# Shaping a minibinder against a GrdX family protein

A tryptophan in a loop marks one end of the binding site on this GrdX family protein from an uncultured Gemella species. Beside it lie a second loop and a helical surface that mixes hydrophobic and charged side chains. All structures and binding outcomes described here are computed predictions, and none comes from experiment.

Target sequence: MKLITNNPRFLKENFRDIEVEYHEVEYLDILKKVRDYVHENWEVVTHPLYGSVKPNETIYRSVVIRKNTELDVASINLISEAVGTFEKFRKNKEVPQWTDRVKDDFSVIDHDLLLNAIKRIL

Starting minibinder, 86 residues: HPGRVYRYRLRIYEIKGGKEEKIVRDFKLEIPPEIFFDIVVDILMDILGSYNEEVLKKFEGEKTREFTRRREEDGAIYIIRLERLN

The binder's second strand runs along the target's Arg101, Asp105, Ile109 and Asp112. Its first helix reaches from the target's Trp98, past the loop around Ser52, to Arg120. Every substitution is made in the binder, and each trial is built on and compared with the running best, initially the starting design.

## The second strand and its neighbours

Trial 1, Pro2Thr/Arg25Gln/Glu30Arg, comes out far behind in the prediction. The variant has no reliable placement, so only the old contacts can guide us. Binder Pro2 rests against the target's Pro96 and Trp98, while binder Arg25 and Glu30 form salt bridges with the target's Asp112 and Arg101. Removing one charge and reversing the other plausibly spoils this complementarity.

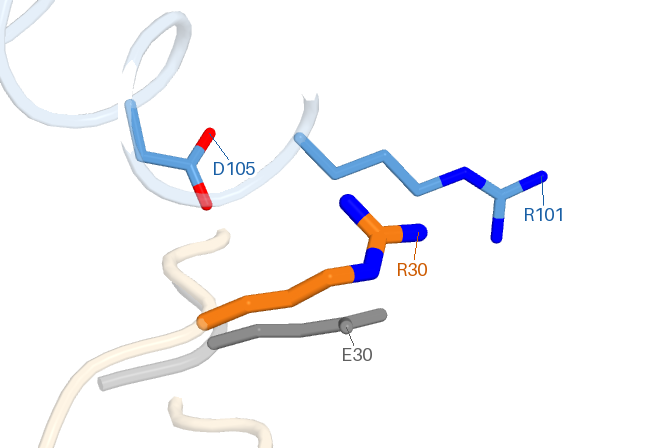
Glu30Arg near the target's Arg101 and Asp105, with the old side chain gray, the new one orange and target residues blue. Each close-up shows one of several predicted models, with close polar atoms joined by dashes; the discussion ignores those that don't recur across predictions.

In trial 2, Leu29Ile/Glu30Pro/Asp38Ser is much less likely to bind, by the model, and its position is uncertain. Binder Glu30 normally hydrogen-bonds through its backbone to the target's Asp105, and proline has no amide hydrogen to donate. The variant also reshapes the side chain against the target's Ile109 and removes the acid paired with its Lys54.

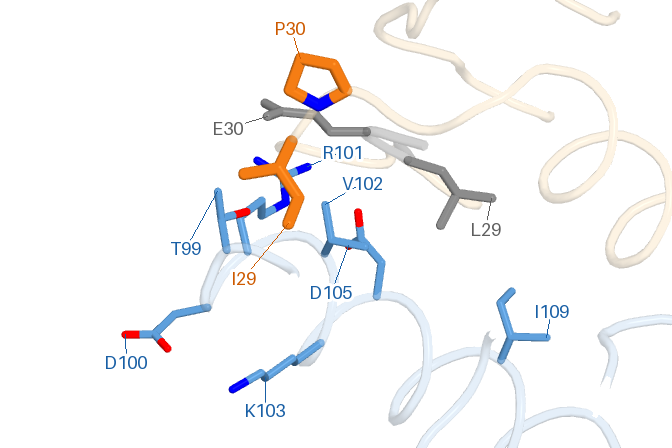
Leu29Ile and Glu30Pro, laid onto the earlier design's pose, near the target's Arg101, Asp105 and Ile109.

Arg25Asn/Lys28Arg/Asp42Ser, trial 3, falls far behind in the prediction, without a dependable pose. Asparagine cannot keep the salt bridge to the target's Asp112. Serine may also be too short to replace binder Asp42, which hydrogen-bonds to both the backbone and side chain of the target's Ser52.

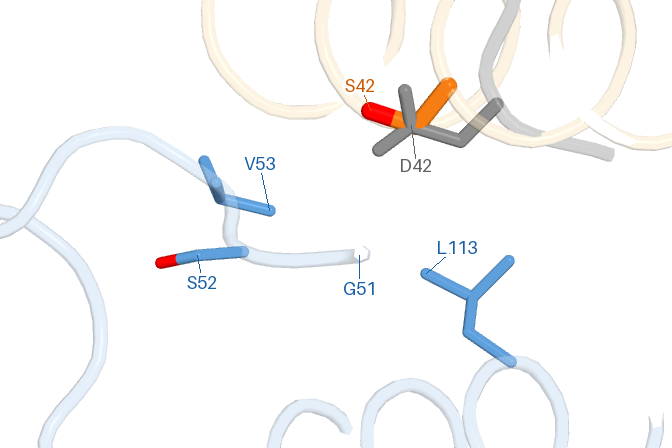
Asp42Ser beside the target's Gly51, Ser52, Val53 and Leu113.

Trial 4 introduces Leu29Arg/Ile35Val/Asp46Leu, which the model finds much less likely to bind and cannot place securely. Arginine brings a charge to where leucine meets the target's Ile109, valine offers less surface to its Trp98 and Phe106, and leucine cannot pair with its Arg120. Any of these could contribute.

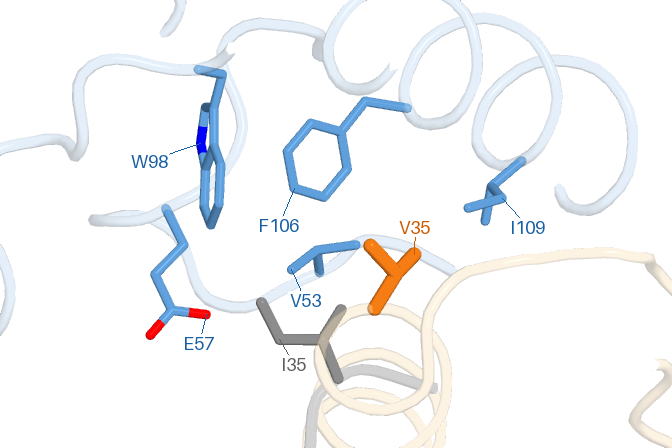
Ile35Val among the target's Val53, Glu57, Trp98 and Phe106.

Lys28Ala, trial 5, comes out level in the prediction. The hydrogen bond to the target's Arg101 uses the binder's backbone, so alanine keeps it, and binder Val5 now touches the target's Val102. The lysine side chain appears dispensable, but with no gain the running best is unchanged.

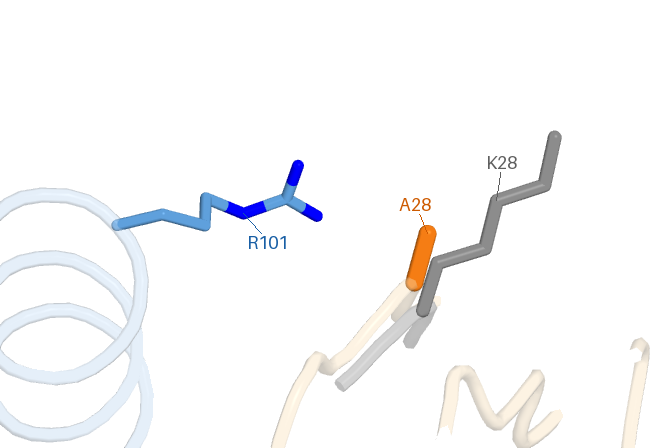
Lys28Ala beside the target's Arg101.

## The first helix and the surrounding contacts

With Pro32Ser/Glu34Lys/Ile39Thr, trial 6 lands far behind in the prediction. Binder Lys34 gains a salt bridge to the target's Glu57, but binder positions 2 and 32 both lose hold of the target's Trp98. Binder Thr39 keeps the target's Ile109 without reaching Val53, and binder Phe27 slips off Ile109. The new charge pair seems a poor exchange for so much hydrophobic contact.

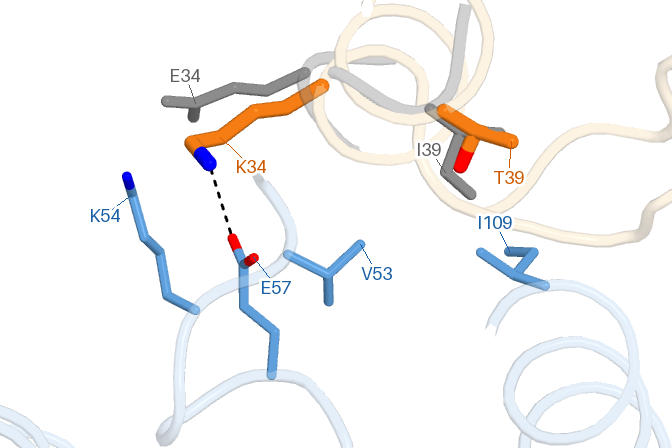
Ile39Thr and Glu34Lys near the target's Val53, Lys54, Glu57 and Ile109.

Trial 7, Pro2Glu/Ile43Tyr/Asp46Ser, is less likely to bind, by the model. Binder Glu2 abandons the target's Pro96 and Trp98. Binder Tyr43 keeps the target's Leu113 and adds a hydrogen bond to Asp112, while binder Ser46 exchanges a salt bridge for hydrogen bonds to the target's Asn116 and Arg120. Losing the proline's nonpolar contact may be the cost, though the three effects are entangled.

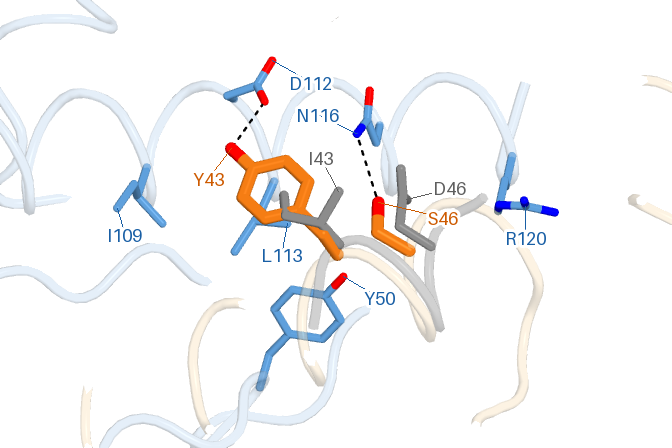
Asp46Ser and Ile43Tyr near the target's Asp112, Leu113, Asn116 and Arg120.

The prediction puts trial 8, Arg25Glu/Phe27Tyr/Lys28Ala, far behind, with no trustworthy pose. Since Lys28Ala is neutral alone, suspicion falls on the other two. Glutamate would face the like charge of the target's Asp112, and tyrosine adds a hydroxyl to a ring that lies against the target's Val108 and Ile109.

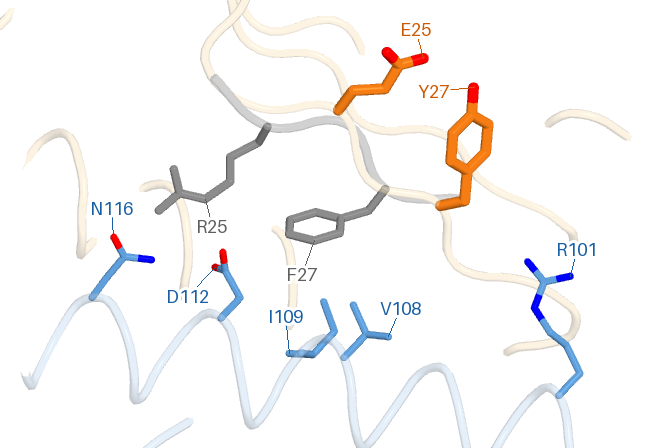
Phe27Tyr and Arg25Glu, laid onto the earlier design's pose, near the target's Val108, Ile109 and Asp112.

Pro2Tyr/Leu29Phe/Asp46Glu comes out behind in the prediction in trial 9. Binder Tyr2 keeps the proline's partners and adds hydrogen bonds to the target's Asn56 and Glu57, and binder Glu46 retains the salt bridge to Arg120. However, binder Phe29 and Phe27 both fail to reach the target's Ile109. The bulkier ring may disturb the strand's fit there.

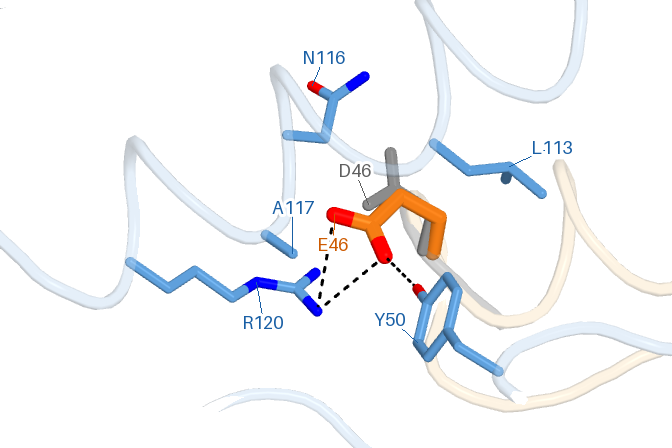
Asp46Glu among the target's Tyr50, Leu113, Asn116 and Arg120.

Trial 10, Ile35Tyr/Asp42Leu/Asp46Glu, is about as likely to bind as the running best, by the model, and is not kept. Binder Tyr35 stays against the target's Trp98 and Phe106 and hydrogen-bonds to Glu57. Binder Leu42 gives up the bonds to the target's Ser52 but touches Val53 and Leu113, and binder Glu46 still pairs with Arg120. Gains and losses may cancel, so the Ser52 bonds appear replaceable in this combination.

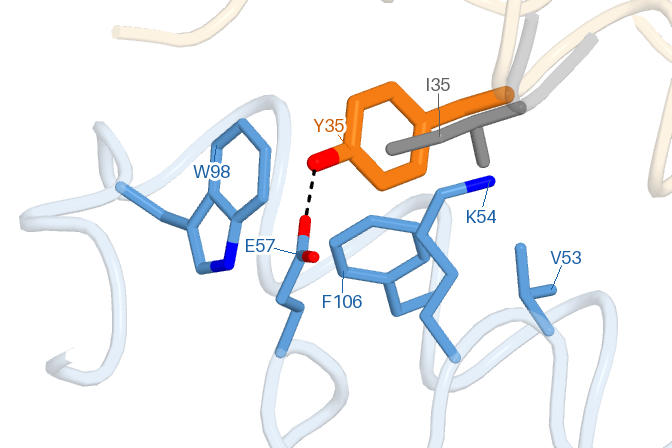
Ile35Tyr among the target's Lys54, Glu57, Trp98 and Phe106.

For Glu30Gln/Asp38Glu/Asp42Tyr, trial 11, the prediction drops far behind. Binder Gln30 loses the salt bridge to the target's Arg101, and the backbone bond from binder Lys28 to that arginine goes too. Binder Glu38 still pairs with the target's Lys54, while binder Tyr42 keeps the bond to Ser52's backbone but not its side chain. A looser hold on Arg101 or crowding at the loop could be responsible.

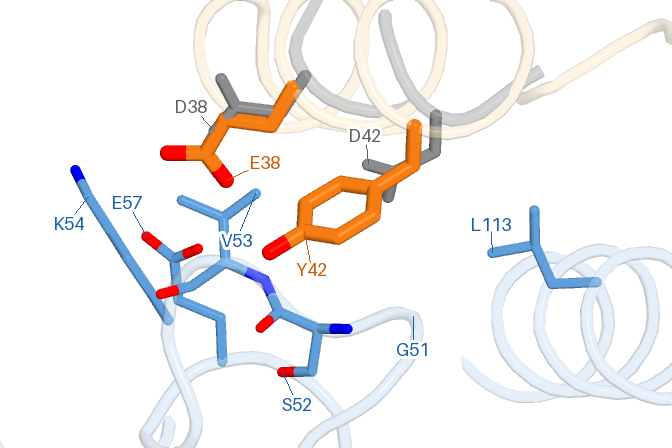
Asp42Tyr and Asp38Glu beside the target's Ser52, Val53, Lys54 and Glu57.

In trial 12, Leu29Tyr/Asp42Asn/Ile43Tyr is much less likely to bind, by the model, which leaves its placement unresolved. Large, partly polar rings replace the aliphatic side chains against the target's Ile109 and Leu113, and the group facing its Ser52 loses its charge. Poor steric fit is a plausible cause.

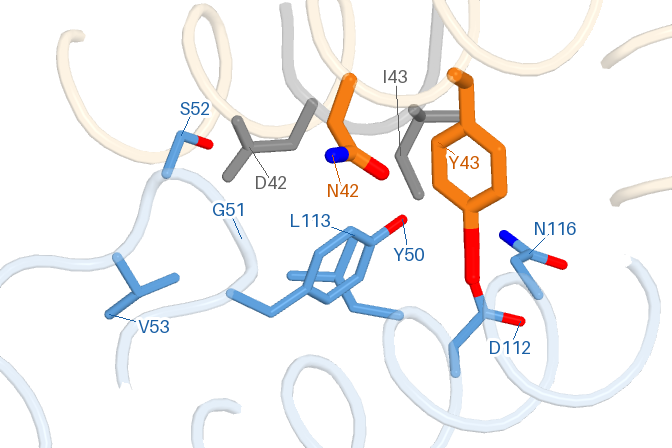
Asp42Asn and Ile43Tyr near the target's Ser52, Val53, Asp112 and Leu113.

Ile35Lys, trial 13, finishes level in the prediction and is set aside. Lysine gives up the isoleucine's contacts with the target's Trp98 and Phe106 and forms a salt bridge with Glu57. This position lies between aromatic and acidic partners, and apparently either kind of interaction can serve.

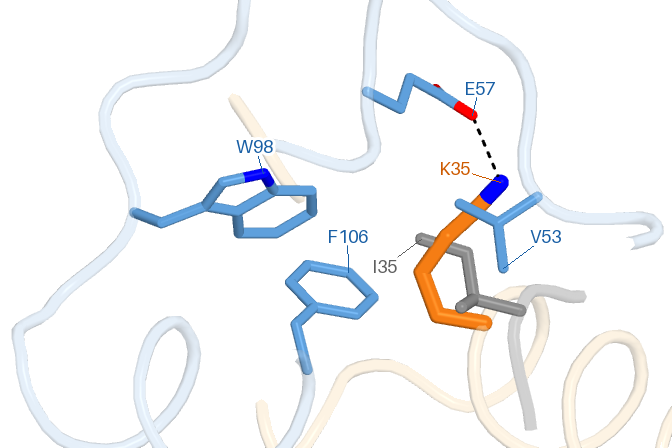
Ile35Lys among the target's Val53, Glu57, Trp98 and Phe106.

## The ends of the helical surface

Trial 14, Ile23Pro/Arg25Lys/Pro32Ser, comes out behind in the prediction. Binder Lys25 preserves the salt bridge to the target's Asp112, but binder Ser32 again leaves Trp98, and binder Lys28 loses its bond to Arg101. Position 23 has no steady target contact in either form, although a proline there could distort the binder's strand.

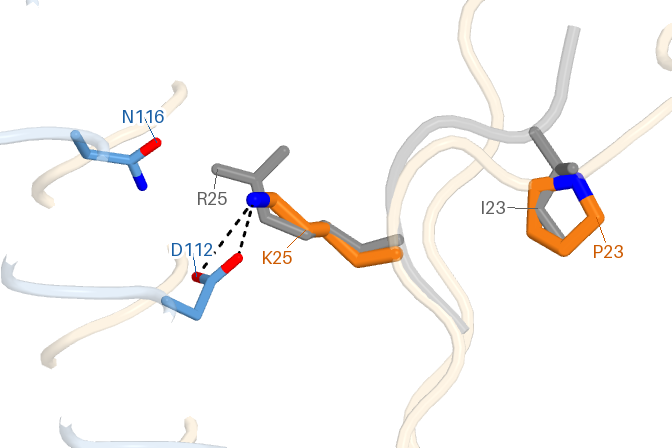
Arg25Lys and Ile23Pro with the target's Asp112 and Asn116.

Asp46Ser alone, trial 15, comes out ahead in the prediction and becomes the running best. Serine hydrogen-bonds to the target's Asn116 and, through its backbone, to Arg120. That arginine now forms its salt bridge with binder Glu73, so the small polar residue seems to add hydrogen bonds without sacrificing charge pairing. The setback in trial 7 therefore probably comes from the accompanying substitutions.

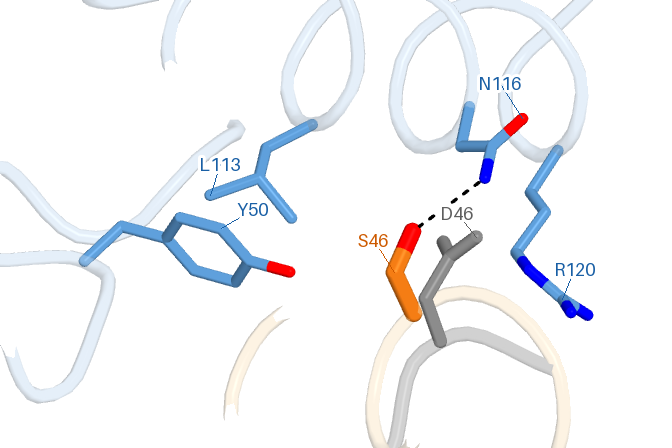
Asp46Ser near the target's Tyr50, Leu113, Asn116 and Arg120.

Trial 16 adds Val5Leu/Ile31Phe/Phe67Thr to this Ser46 design, and the result is more likely to bind, by the model. Binder Leu5 reaches the target's Val102. Where binder Ile31 only grazes Val102, phenylalanine lies against it and against the target's Asp105 and Phe106. Position 67 has no steady target contact before or after. Fuller hydrophobic coverage is the likely explanation, though no substitution is tested alone. All three are carried forward.

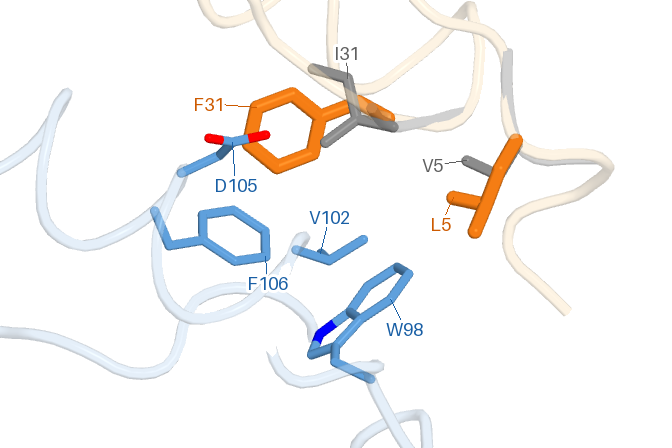
Ile31Phe and Val5Leu near the target's Trp98, Val102, Asp105 and Phe106.

## What the site asks of a binder

The best design overall carries Val5Leu/Ile31Phe/Asp46Ser/Phe67Thr. It comes out far ahead of the start in the prediction, with a confidently modelled interface.

Final sequence: HPGRLYRYRLRIYEIKGGKEEKIVRDFKLEFPPEIFFDIVVDILMSILGSYNEEVLKKFEGEKTRETTRRREEDGAIYIIRLERLN

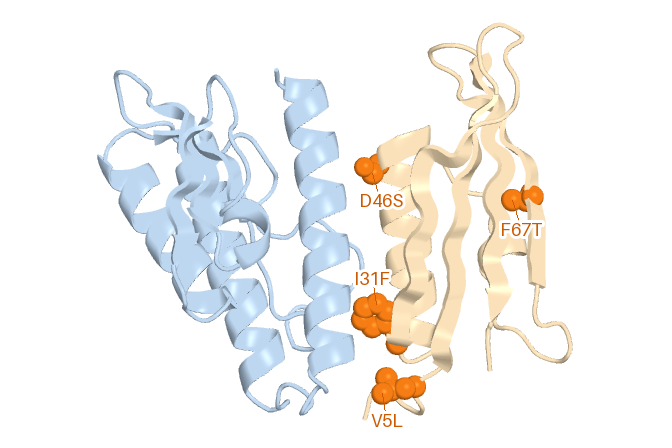
The whole final complex, with the target pale blue, the binder pale orange and the side chains that differ from the start shown as orange spheres.

The predictions favor continuous nonpolar cover over the target's Trp98, Val102, Phe106, Ile109 and Leu113. In the binder, Pro2 and Pro32 meet the tryptophan, Leu5 and Phe31 cover Val102, Phe27, Leu29 and Ile39 surround Ile109, and Ile43 meets Leu113. Binder position 35 is more tolerant, and position 28 needs little beyond its backbone.

Around this core, the model favors a positive side chain at binder position 25 for the target's Asp112, and a small polar one at 46 for Asn116, with binder Glu73 pairing with Arg120. Binder Glu30 keeps its backbone bond to the target's Asp105 and its contact with Arg101, although that salt bridge is absent from the final model. Binder Asp42 suits the target's Ser52 loop.

The changes to avoid are known only from combinations, so they are provisional. Variants fare worse in the prediction when they remove the positive charge at binder position 25, put a ring or a charge at 29, replace Glu30, or exchange either proline beside Trp98. Extra hydrogen bonds and salt bridges do not reliably make up for uncovering the target's hydrophobic surface.